User: Adenylate kinase presents a site where charged side chains lie among hydrophobic patches and exposed backbone. How can a minibinder cover the greasy parts while satisfying the polar ones?

The target: MDKIIVLIGAPGAGKGTQARLLTERRGILQISTGDMFRAMRSGDTPLAREVQAVMASGALVSDDLTFKVVQERTSQPDAAGTYILDGYPRTLVQAEQLEELAEDQEKEIVAIEVDVPREDLLKRLTGRRTCPVCGEIYNIYSKPPKVDGRCDLHPDAELDHRKDDQESTVAARLATYDELTAPLLDYYRKTDRLKAVDGTGDPETIYSRIEKAIG

The starting binder: DEIEIDVRNLAKLLSNNYEKLSPAMLWQQMPAFGADSDEDWFENLDIVKEAKEEFEHHHGHHHHYHHHEYDERKELLIEMLRRLLRKIANQ

A model of the two together, with the target as the first chain:
Amino acid sequence: MDKIIVLIGAPGAGKGTQARLLTERRGILQISTGDMFRAMRSGDTPLAREVQAVMASGALVSDDLTFKVVQERTSQPDAAGTYILDGYPRTLVQAEQLEELAEDQEKEIVAIEVDVPREDLLKRLTGRRTCPVCGEIYNIYSKPPKVDGRCDLHPDAELDHRKDDQESTVAARLATYDELTAPLLDYYRKTDRLKAVDGTGDPETIYSRIEKAIG
Amino acid sequence: DEIEIDVRNLAKLLSNNYEKLSPAMLWQQMPAFGADSDEDWFENLDIVKEAKEEFEHHHGHHHHYHHHEYDERKELLIEMLRRLLRKIANQ
Repeated sequence: MDKIIVLIGAPGAGKGTQARLLTERRGILQISTGDMFRAMRSGDTPLAREVQAVMASGALVSDDLTFKVVQERTSQPDAAGTYILDGYPRTLVQAEQLEELAEDQEKEIVAIEVDVPREDLLKRLTGRRTCPVCGEIYNIYSKPPKVDGRCDLHPDAELDHRKDDQESTVAARLATYDELTAPLLDYYRKTDRLKAVDGTGDPETIYSRIEKAIG
Repeated sequence: DEIEIDVRNLAKLLSNNYEKLSPAMLWQQMPAFGADSDEDWFENLDIVKEAKEEFEHHHGHHHHYHHHEYDERKELLIEMLRRLLRKIANQ
């Protein structure tokens, strides 16, 4: 059965990498809601004019209007099979509307949570180091310098650790992300749509787990 | 992937909806303005929080506006918009 894939995971979990691999290896189309709205800004259809009017008035774009945009895009021939939605859903109303869309398209919703332990996310997100001489960016866990604390091209330069990459700042941002996404995770868990995938290990290992979860 | 943001419409959205400005509101609305990655939202979270805290600190309460207060809110929202655009442009 064709599927609508929703990838869920904190920043740093590797969702983008996995979506790219699914596209490259399985030919699964990734559909971005941002691209949909960009097309609406220059379009001449009744829906495009409605989107333009709402945005020009300074009103919030409603869940209903967003749903109309998603419906129009996913009705195109290139979305006839399995696809990945990027940027949607982001609210419970949108998640409920996606159920209606999936039923109309005769597709199964598969929400895949790329689950990375908090400690590992903190390491990935706080590990950035920057050479003050050339600006080269390292990550002490994923792209380490050849010599700890030193630039590969400027061995006398001590690498900088940005204030914004400090553990307390990143931890607070991750807590905010968890609060915003918890209702969606709970919704998909309760509706038997959620498949949690261990997001640790290399990208190939994670891809294999995601591919099995999709079916 | 090129991100194009409608600066005028975003500024109007922020100005008209200042009382609702929050990480959640921005997360829900950013796709409509072409900034739909979770990383874009994640990196801009502090700017939104800082701007709201600065506004609330200067005014103390959230119960009414007069002409002078409106001008200060507009300047704050413009600065938030500039910070957001700089972060997105540097990706």

Expert: We can compare each variant with the template, the best design so far. All structures and outcomes here are computed predictions, not assay measurements.

User: Binder Arg73, in helix 4, has no steady target contact. Will the target be bound less tightly with phenylalanine in its place?

Expert: No, about equally tightly, by prediction. Phe73 also makes no lasting contact, and the template stays.

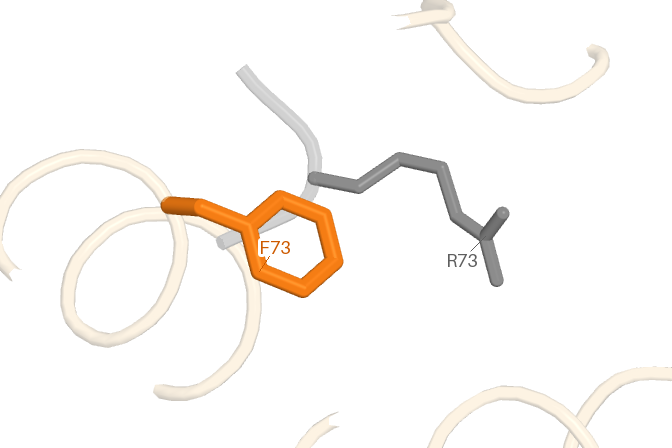
Phenylalanine (orange) in place of Arg73 (gray), with no target residue (blue in close-ups) near enough to draw. Only one of the repeated predictions is pictured each time, with dashes for its possible hydrogen bonds; only those that persist from model to model count as bonds in the text.

User: Binder Phe42, in helix 3, rests against target Pro11, Arg173 and Leu174. Choose a label for glutamine in its place: beneficial, detrimental or neutral.

Expert: Neutral, as modelled. Gln42 gives up those contacts, which suggests they contribute little here.

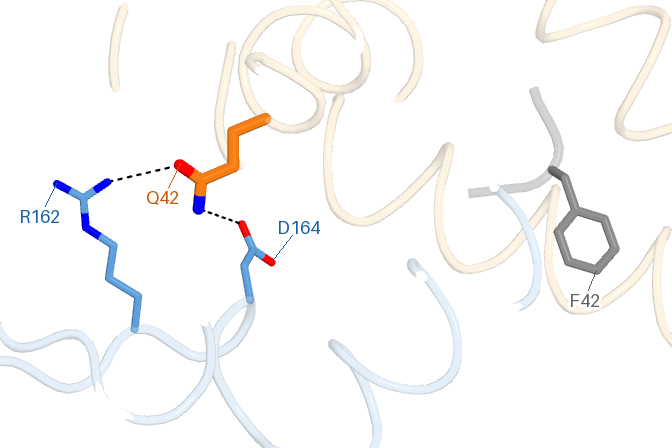
Glutamine in place of Phe42, with target Arg162 and Asp164.

User: Binder Glu39, in helix 3, grazes target Pro11 and Gly12. Is it true that lysine in its place leaves binding unaffected?

Expert: Yes, predicted binding is essentially unaffected. Lys39 approaches the like charge of target Arg128, perhaps offset by a new salt bridge from binder Glu43 to target Arg162.

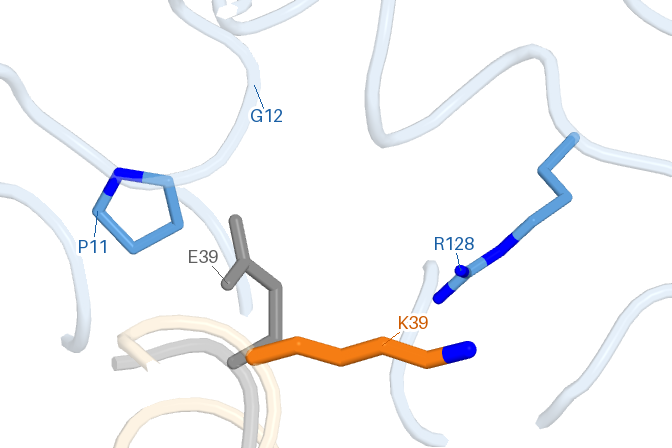
Lysine in place of Glu39, with target Pro11, Gly12 and Arg128.

User: Binder Ala32, in helix 2, touches target Phe37 and Val61, and its backbone hydrogen-bonds to target Arg41. Does glutamine in its place favour binding or disfavour it?

Expert: Neither, the prediction suggests. Gln32 adds contact with target Met55, but neighbouring binder residues lose some packing, possibly an even trade.

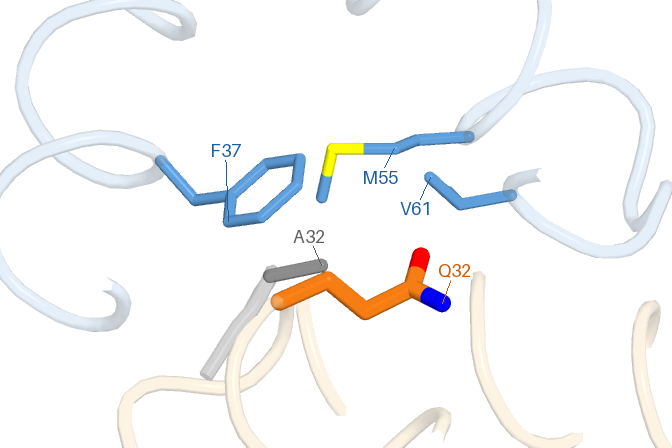
Glutamine in place of Ala32, with target Phe37, Met55 and Val61.

User: Binder Asn9, in helix 1, touches target Met55. Binder Gln29, in helix 2, lies against target Leu60 and Val61, hydrogen-bonding to the latter's backbone. Does the binder attach better with glutamate in place of Asn9 and valine in place of Gln29?

Expert: No, it is predicted to attach far less well, and no reliable bound arrangement emerges. Valine's side chain cannot make that hydrogen bond, but this variant cannot separate the two mutations.

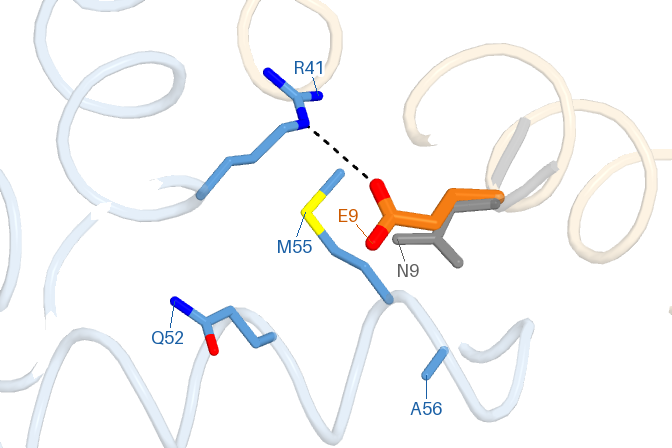
Glutamate in place of Asn9, with target Arg41, Gln52, Met55 and Ala56.

User: Binder Trp27, in helix 2, nestles against target Arg90, Leu180, Thr181 and Leu184, its backbone hydrogen-bonded to that arginine. What's threonine in its place likely to do to binding?

Expert: Likely diminish it greatly, by prediction. The binder's placement becomes uncertain, presumably because threonine is too small to cover this patch.

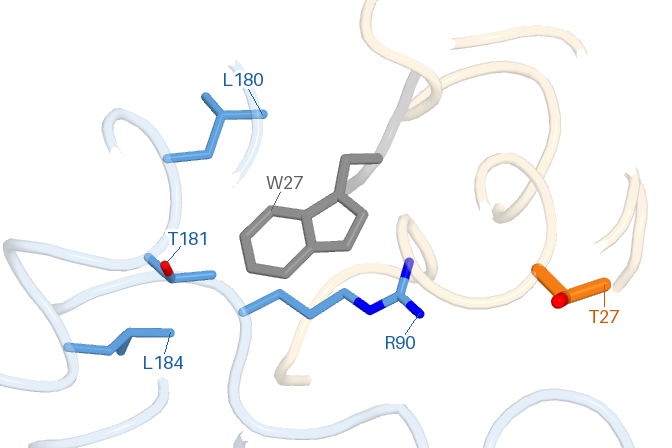
Threonine in place of Trp27, with target Arg90, Leu180, Thr181 and Leu184.

User: Binder Asp6, in helix 1, leans on target Arg41. Will the target be bound less tightly with leucine in its place?

Expert: No, more tightly in the prediction, and this variant becomes the template. Leu6 still meets the arginine, perhaps suiting the hydrocarbon part of its side chain. Elsewhere, new hydrogen bonds from binder Asn16 and Lys49 to target Gly58 and Thr176, respectively, may help.

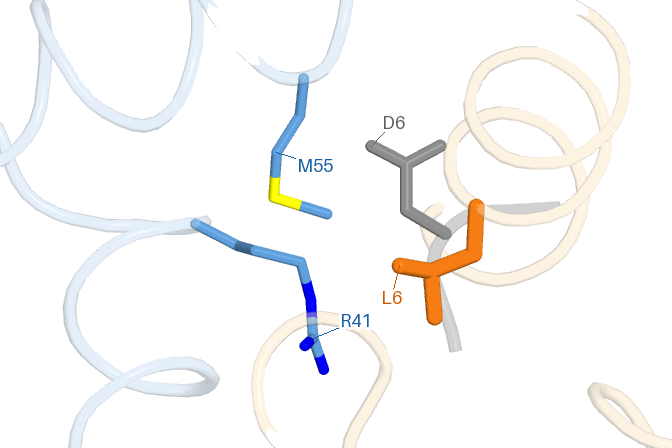
Leucine in place of Asp6, with target Arg41 and Met55.

User: Binder Trp27 now touches target Arg90, Leu180 and Thr181, and binder Ala32 meets target Phe37, Met55 and Arg41. Is leucine in place of Trp27, with glutamine in place of Ala32, beneficial, detrimental or neutral?

Expert: Detrimental, as computed. The binder shifts, and Leu27 keeps the backbone hydrogen bond but rests on target Thr176 instead. Gln32 retains alanine's contacts and is neutral alone on the earlier template, so the missing ring is the likelier cause.

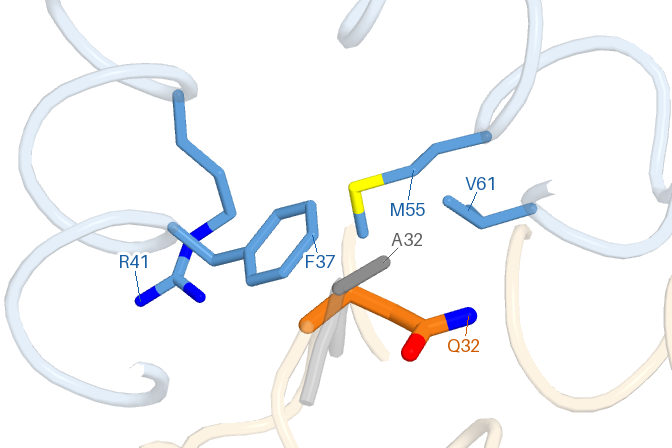
Glutamine in place of Ala32, with target Phe37, Arg41, Met55 and Val61.

User: Binder Ala35, in a loop, only brushes target Arg90. Would isoleucine in its place leave binding unaffected?

Expert: Yes, essentially, in the model. Ile35 scarcely reaches the arginine either, and the loop's loss of polar contacts with target Arg38 appears to cost little.

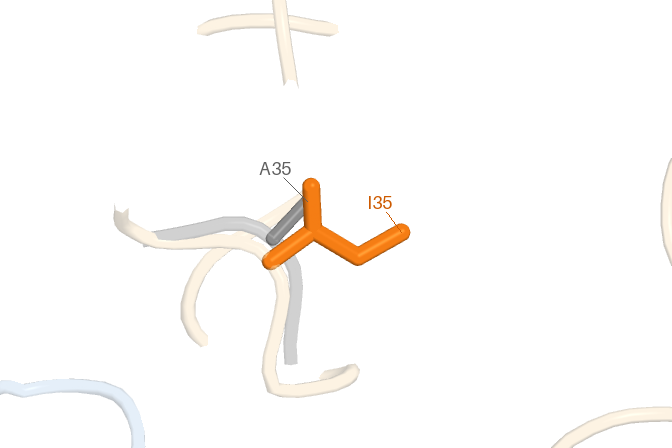
Isoleucine in place of Ala35, with no target residue close enough to show.

User: Binder Lys49, in helix 3, hydrogen-bonds to target Thr176. Does histidine in its place favour binding or disfavour it?

Expert: Neither, by prediction. His49 has no stable partner, so that bond seems dispensable.

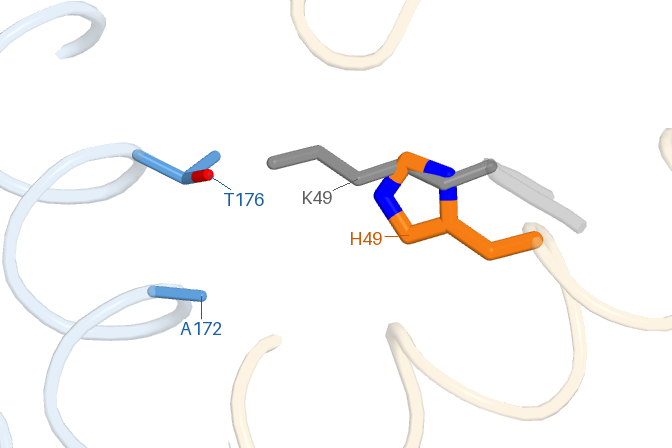
Histidine in place of Lys49, with target Ala172 and Thr176.

User: Binder Trp27 covers the patch around target Leu180, while binder Gln29 holds target Leu60 and Val61. Is attachment better with tyrosine in place of Trp27 and alanine in place of Gln29?

Expert: No, predicted attachment is far worse, with no trustworthy pose to inspect. The smaller ring, the missing amide or both could be responsible.

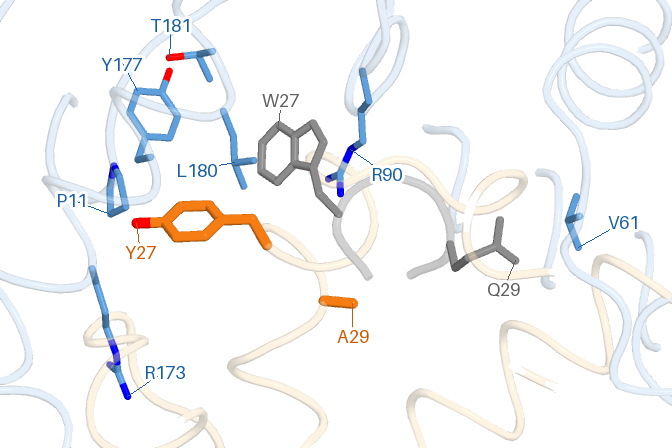
Tyrosine in place of Trp27 and alanine in place of Gln29, with target residues including Val61, Arg90 and Leu180.

User: Binder Glu43, in helix 3, skims target Arg162, Asp164 and Arg173. What's asparagine in its place likely to do?

Expert: Likely nothing to computed binding. Asn43 makes no persistent contact, and there is probably little to lose.

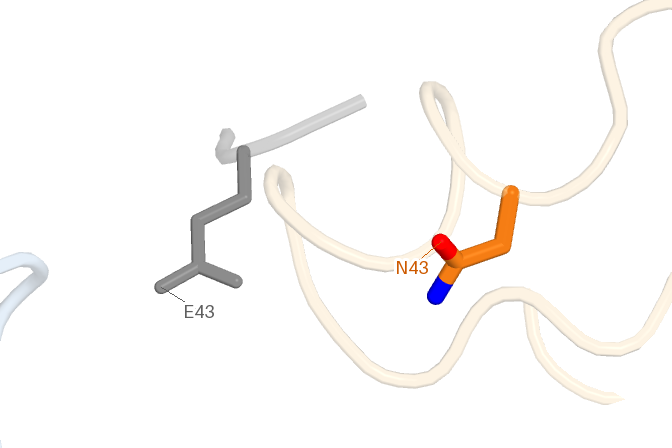
Asparagine in place of Glu43, with no target residue within drawing range.

User: Binder Arg73 still lacks a steady target partner. On the Leu6 template, will the target be bound less tightly with phenylalanine in its place?

Expert: No, more tightly, as predicted this time, making this the new template. Phe73 stays off the interface, while contacts around target Gly58 rearrange. The contacts do not explain the gain, but the same mutation evidently can fare differently on different templates.

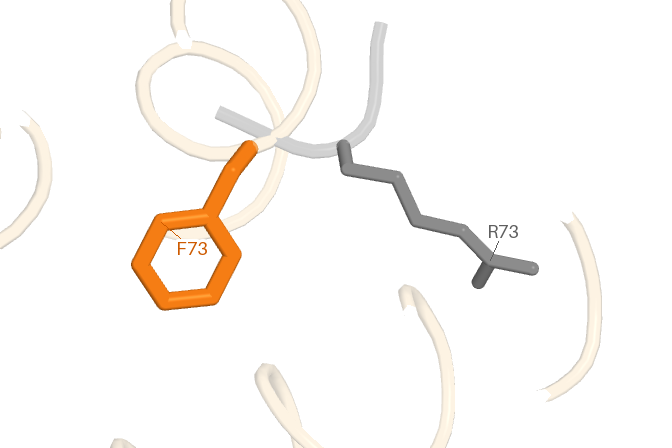
Phenylalanine in place of Arg73, with no target residue near enough to appear.

User: Binder Ala35 now has no steady contact, and binder Trp41, in helix 3, touches target Leu180. Which label fits isoleucine in place of Ala35 plus phenylalanine in place of Trp41: beneficial, detrimental or neutral?

Expert: Beneficial, by prediction, and both enter the template. Phe41 keeps the leucine contact, Ile35 finds no partner, and binder Phe42 gains target Thr176. The smaller ring may fit better, since Ile35 alone is neutral on an earlier template, but neither mutation is isolated on this one.

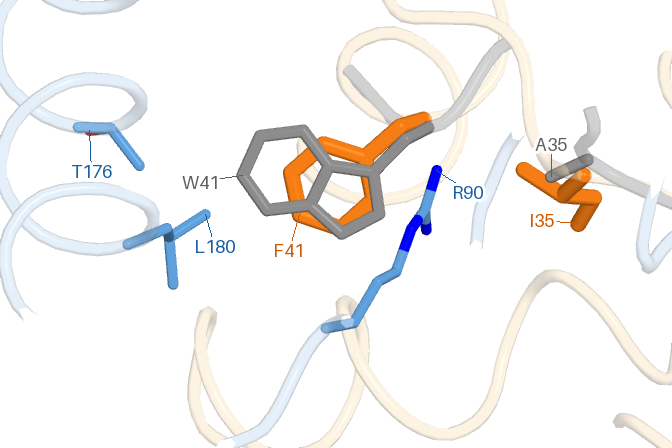
Phenylalanine in place of Trp41 and isoleucine in place of Ala35, with target Arg90, Thr176 and Leu180.

User: Binder Asn9 touches target Met55, and binder Ala24, in helix 2, grazes target Leu180. Does the binder attach better with glutamate in place of Asn9 and glycine in place of Ala24?

Expert: No, about as before in the model, so the template stays. Glu9 touches target Met55 and Ala56, and Gly24 remains marginal. This tolerance points suspicion at Val29 in the earlier pairing with Glu9.

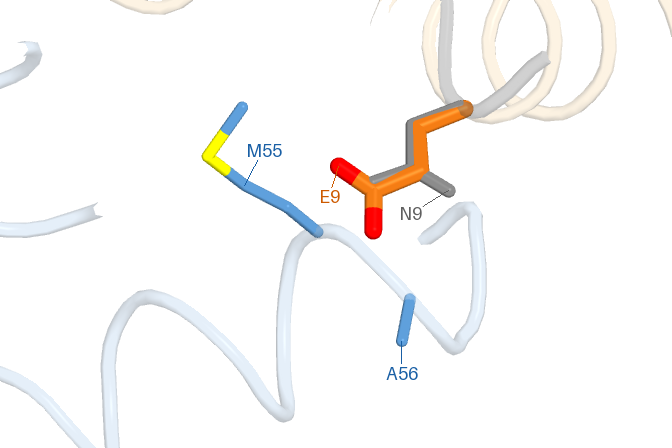
Glutamate in place of Asn9, with target Met55 and Ala56.

User: Binder Gln29 retains its packing and hydrogen bond at target Leu60 and Val61. What's valine in its place likely to do alone?

Expert: Likely diminish binding, the prediction says. Val29 only just reaches target Leu60, and the bond disappears. Glutamine probably supplies both the length and the amide that this exposed backbone needs.

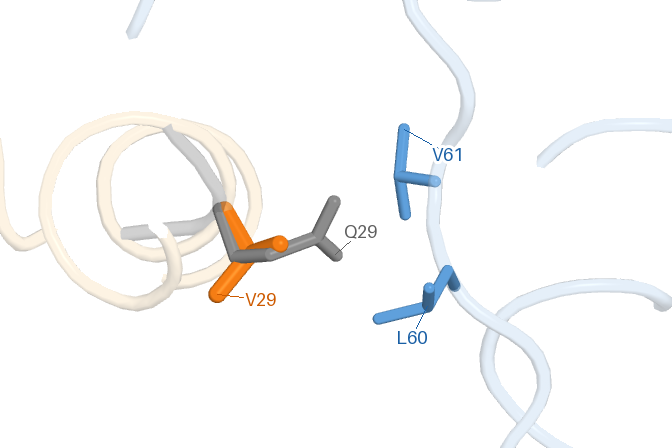
Valine in place of Gln29, with target Leu60 and Val61.

User: Binder Asn16, in helix 1, hydrogen-bonds to target Gly58's backbone, and binder Trp27 now contacts target Arg90, Tyr177 and Leu180. Will binding be less tight with histidine in place of Asn16 and tyrosine in place of Trp27?

Expert: No, it is predicted to be about equally tight, and the template stays. His16 loses the bond, but binder Asn17 picks it up. Tyr27 keeps target Arg90 and Leu180, suggesting that another aromatic ring can serve, and that Ala29 is the likelier liability in the earlier tyrosine variant.

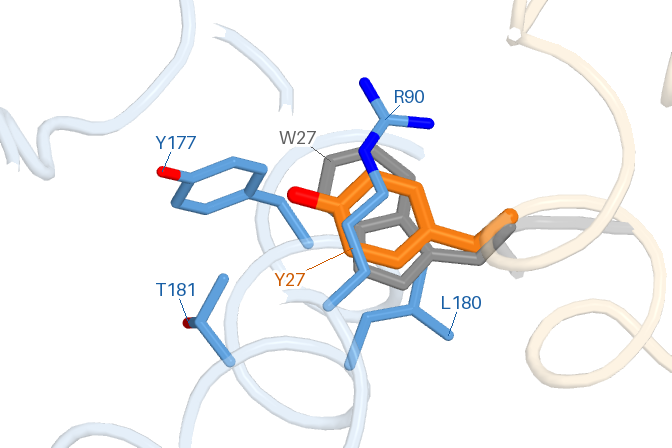
Tyrosine in place of Trp27, with target Arg90, Tyr177, Leu180 and Thr181.

User: Binder Pro31, in helix 2, sits against target Arg90. Binder Asp38, in helix 3, touches target Pro11 and forms a salt bridge with target Lys15. Does aspartate in place of Pro31, with phenylalanine in place of Asp38, favour binding or disfavour it?

Expert: It strongly disfavours predicted binding, leaving no dependable pose. Losing proline's rigidity or swapping a salt bridge for a bulky ring could each matter, but neither is tested alone.

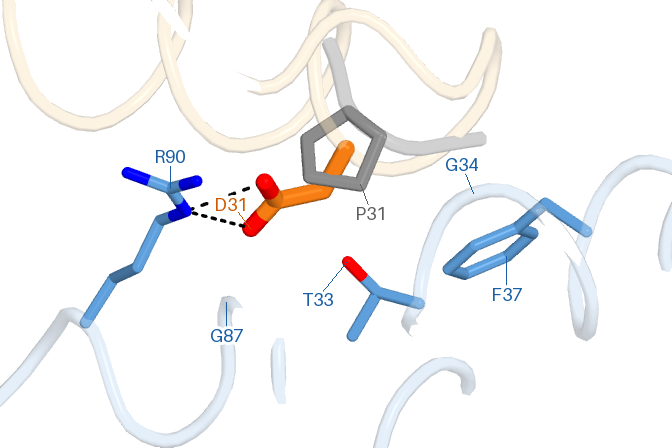
Aspartate in place of Pro31, with target Thr33, Gly34, Phe37, Gly87 and Arg90.

User: Which design comes out best, and what does this target want?

Expert: The best carries Leu6, Ile35, Phe41 and Phe73. It is predicted to bind far better than the start, with a confidently modelled interface.

Its sequence: DEIEILVRNLAKLLSNNYEKLSPAMLWQQMPAFGIDSDEDFFENLDIVKEAKEEFEHHHGHHHHYHHHEYDEFKELLIEMLRRLLRKIANQ

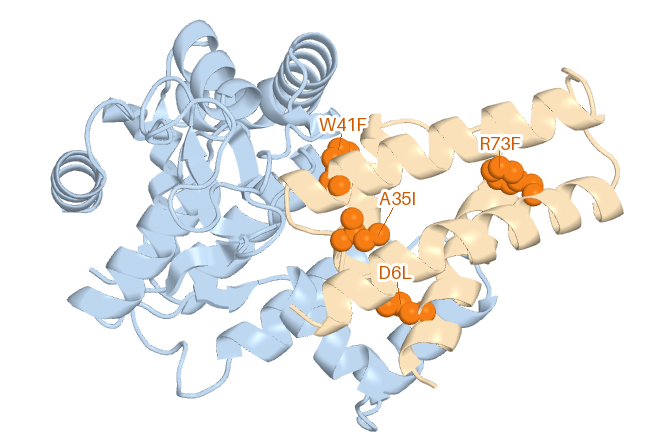
The whole complex, with the target pale blue, the binder pale orange and side chains differing from the start as orange spheres.

The predictions favour two anchors on binder helix 2: an aromatic ring at position 27 against target Arg90 and Leu180, and glutamine at 29 reaching target Val61's backbone. They also prefer leucine to aspartate at binder position 6, beside target Arg41, so an opposite charge is not automatically the best partner. Binder Ile35 and Phe41 are favoured as a pair, while the benefit of Phe73 depends on the template.

Binder positions 32, 39, 42, 43 and 49 tolerate the single mutations tried. For predicted binding, avoid smaller nonaromatic residues at 27 and short nonpolar ones at 29, and avoid replacing Pro31 and Asp38 together, since that pair meets the target's positively charged Arg90 and Lys15.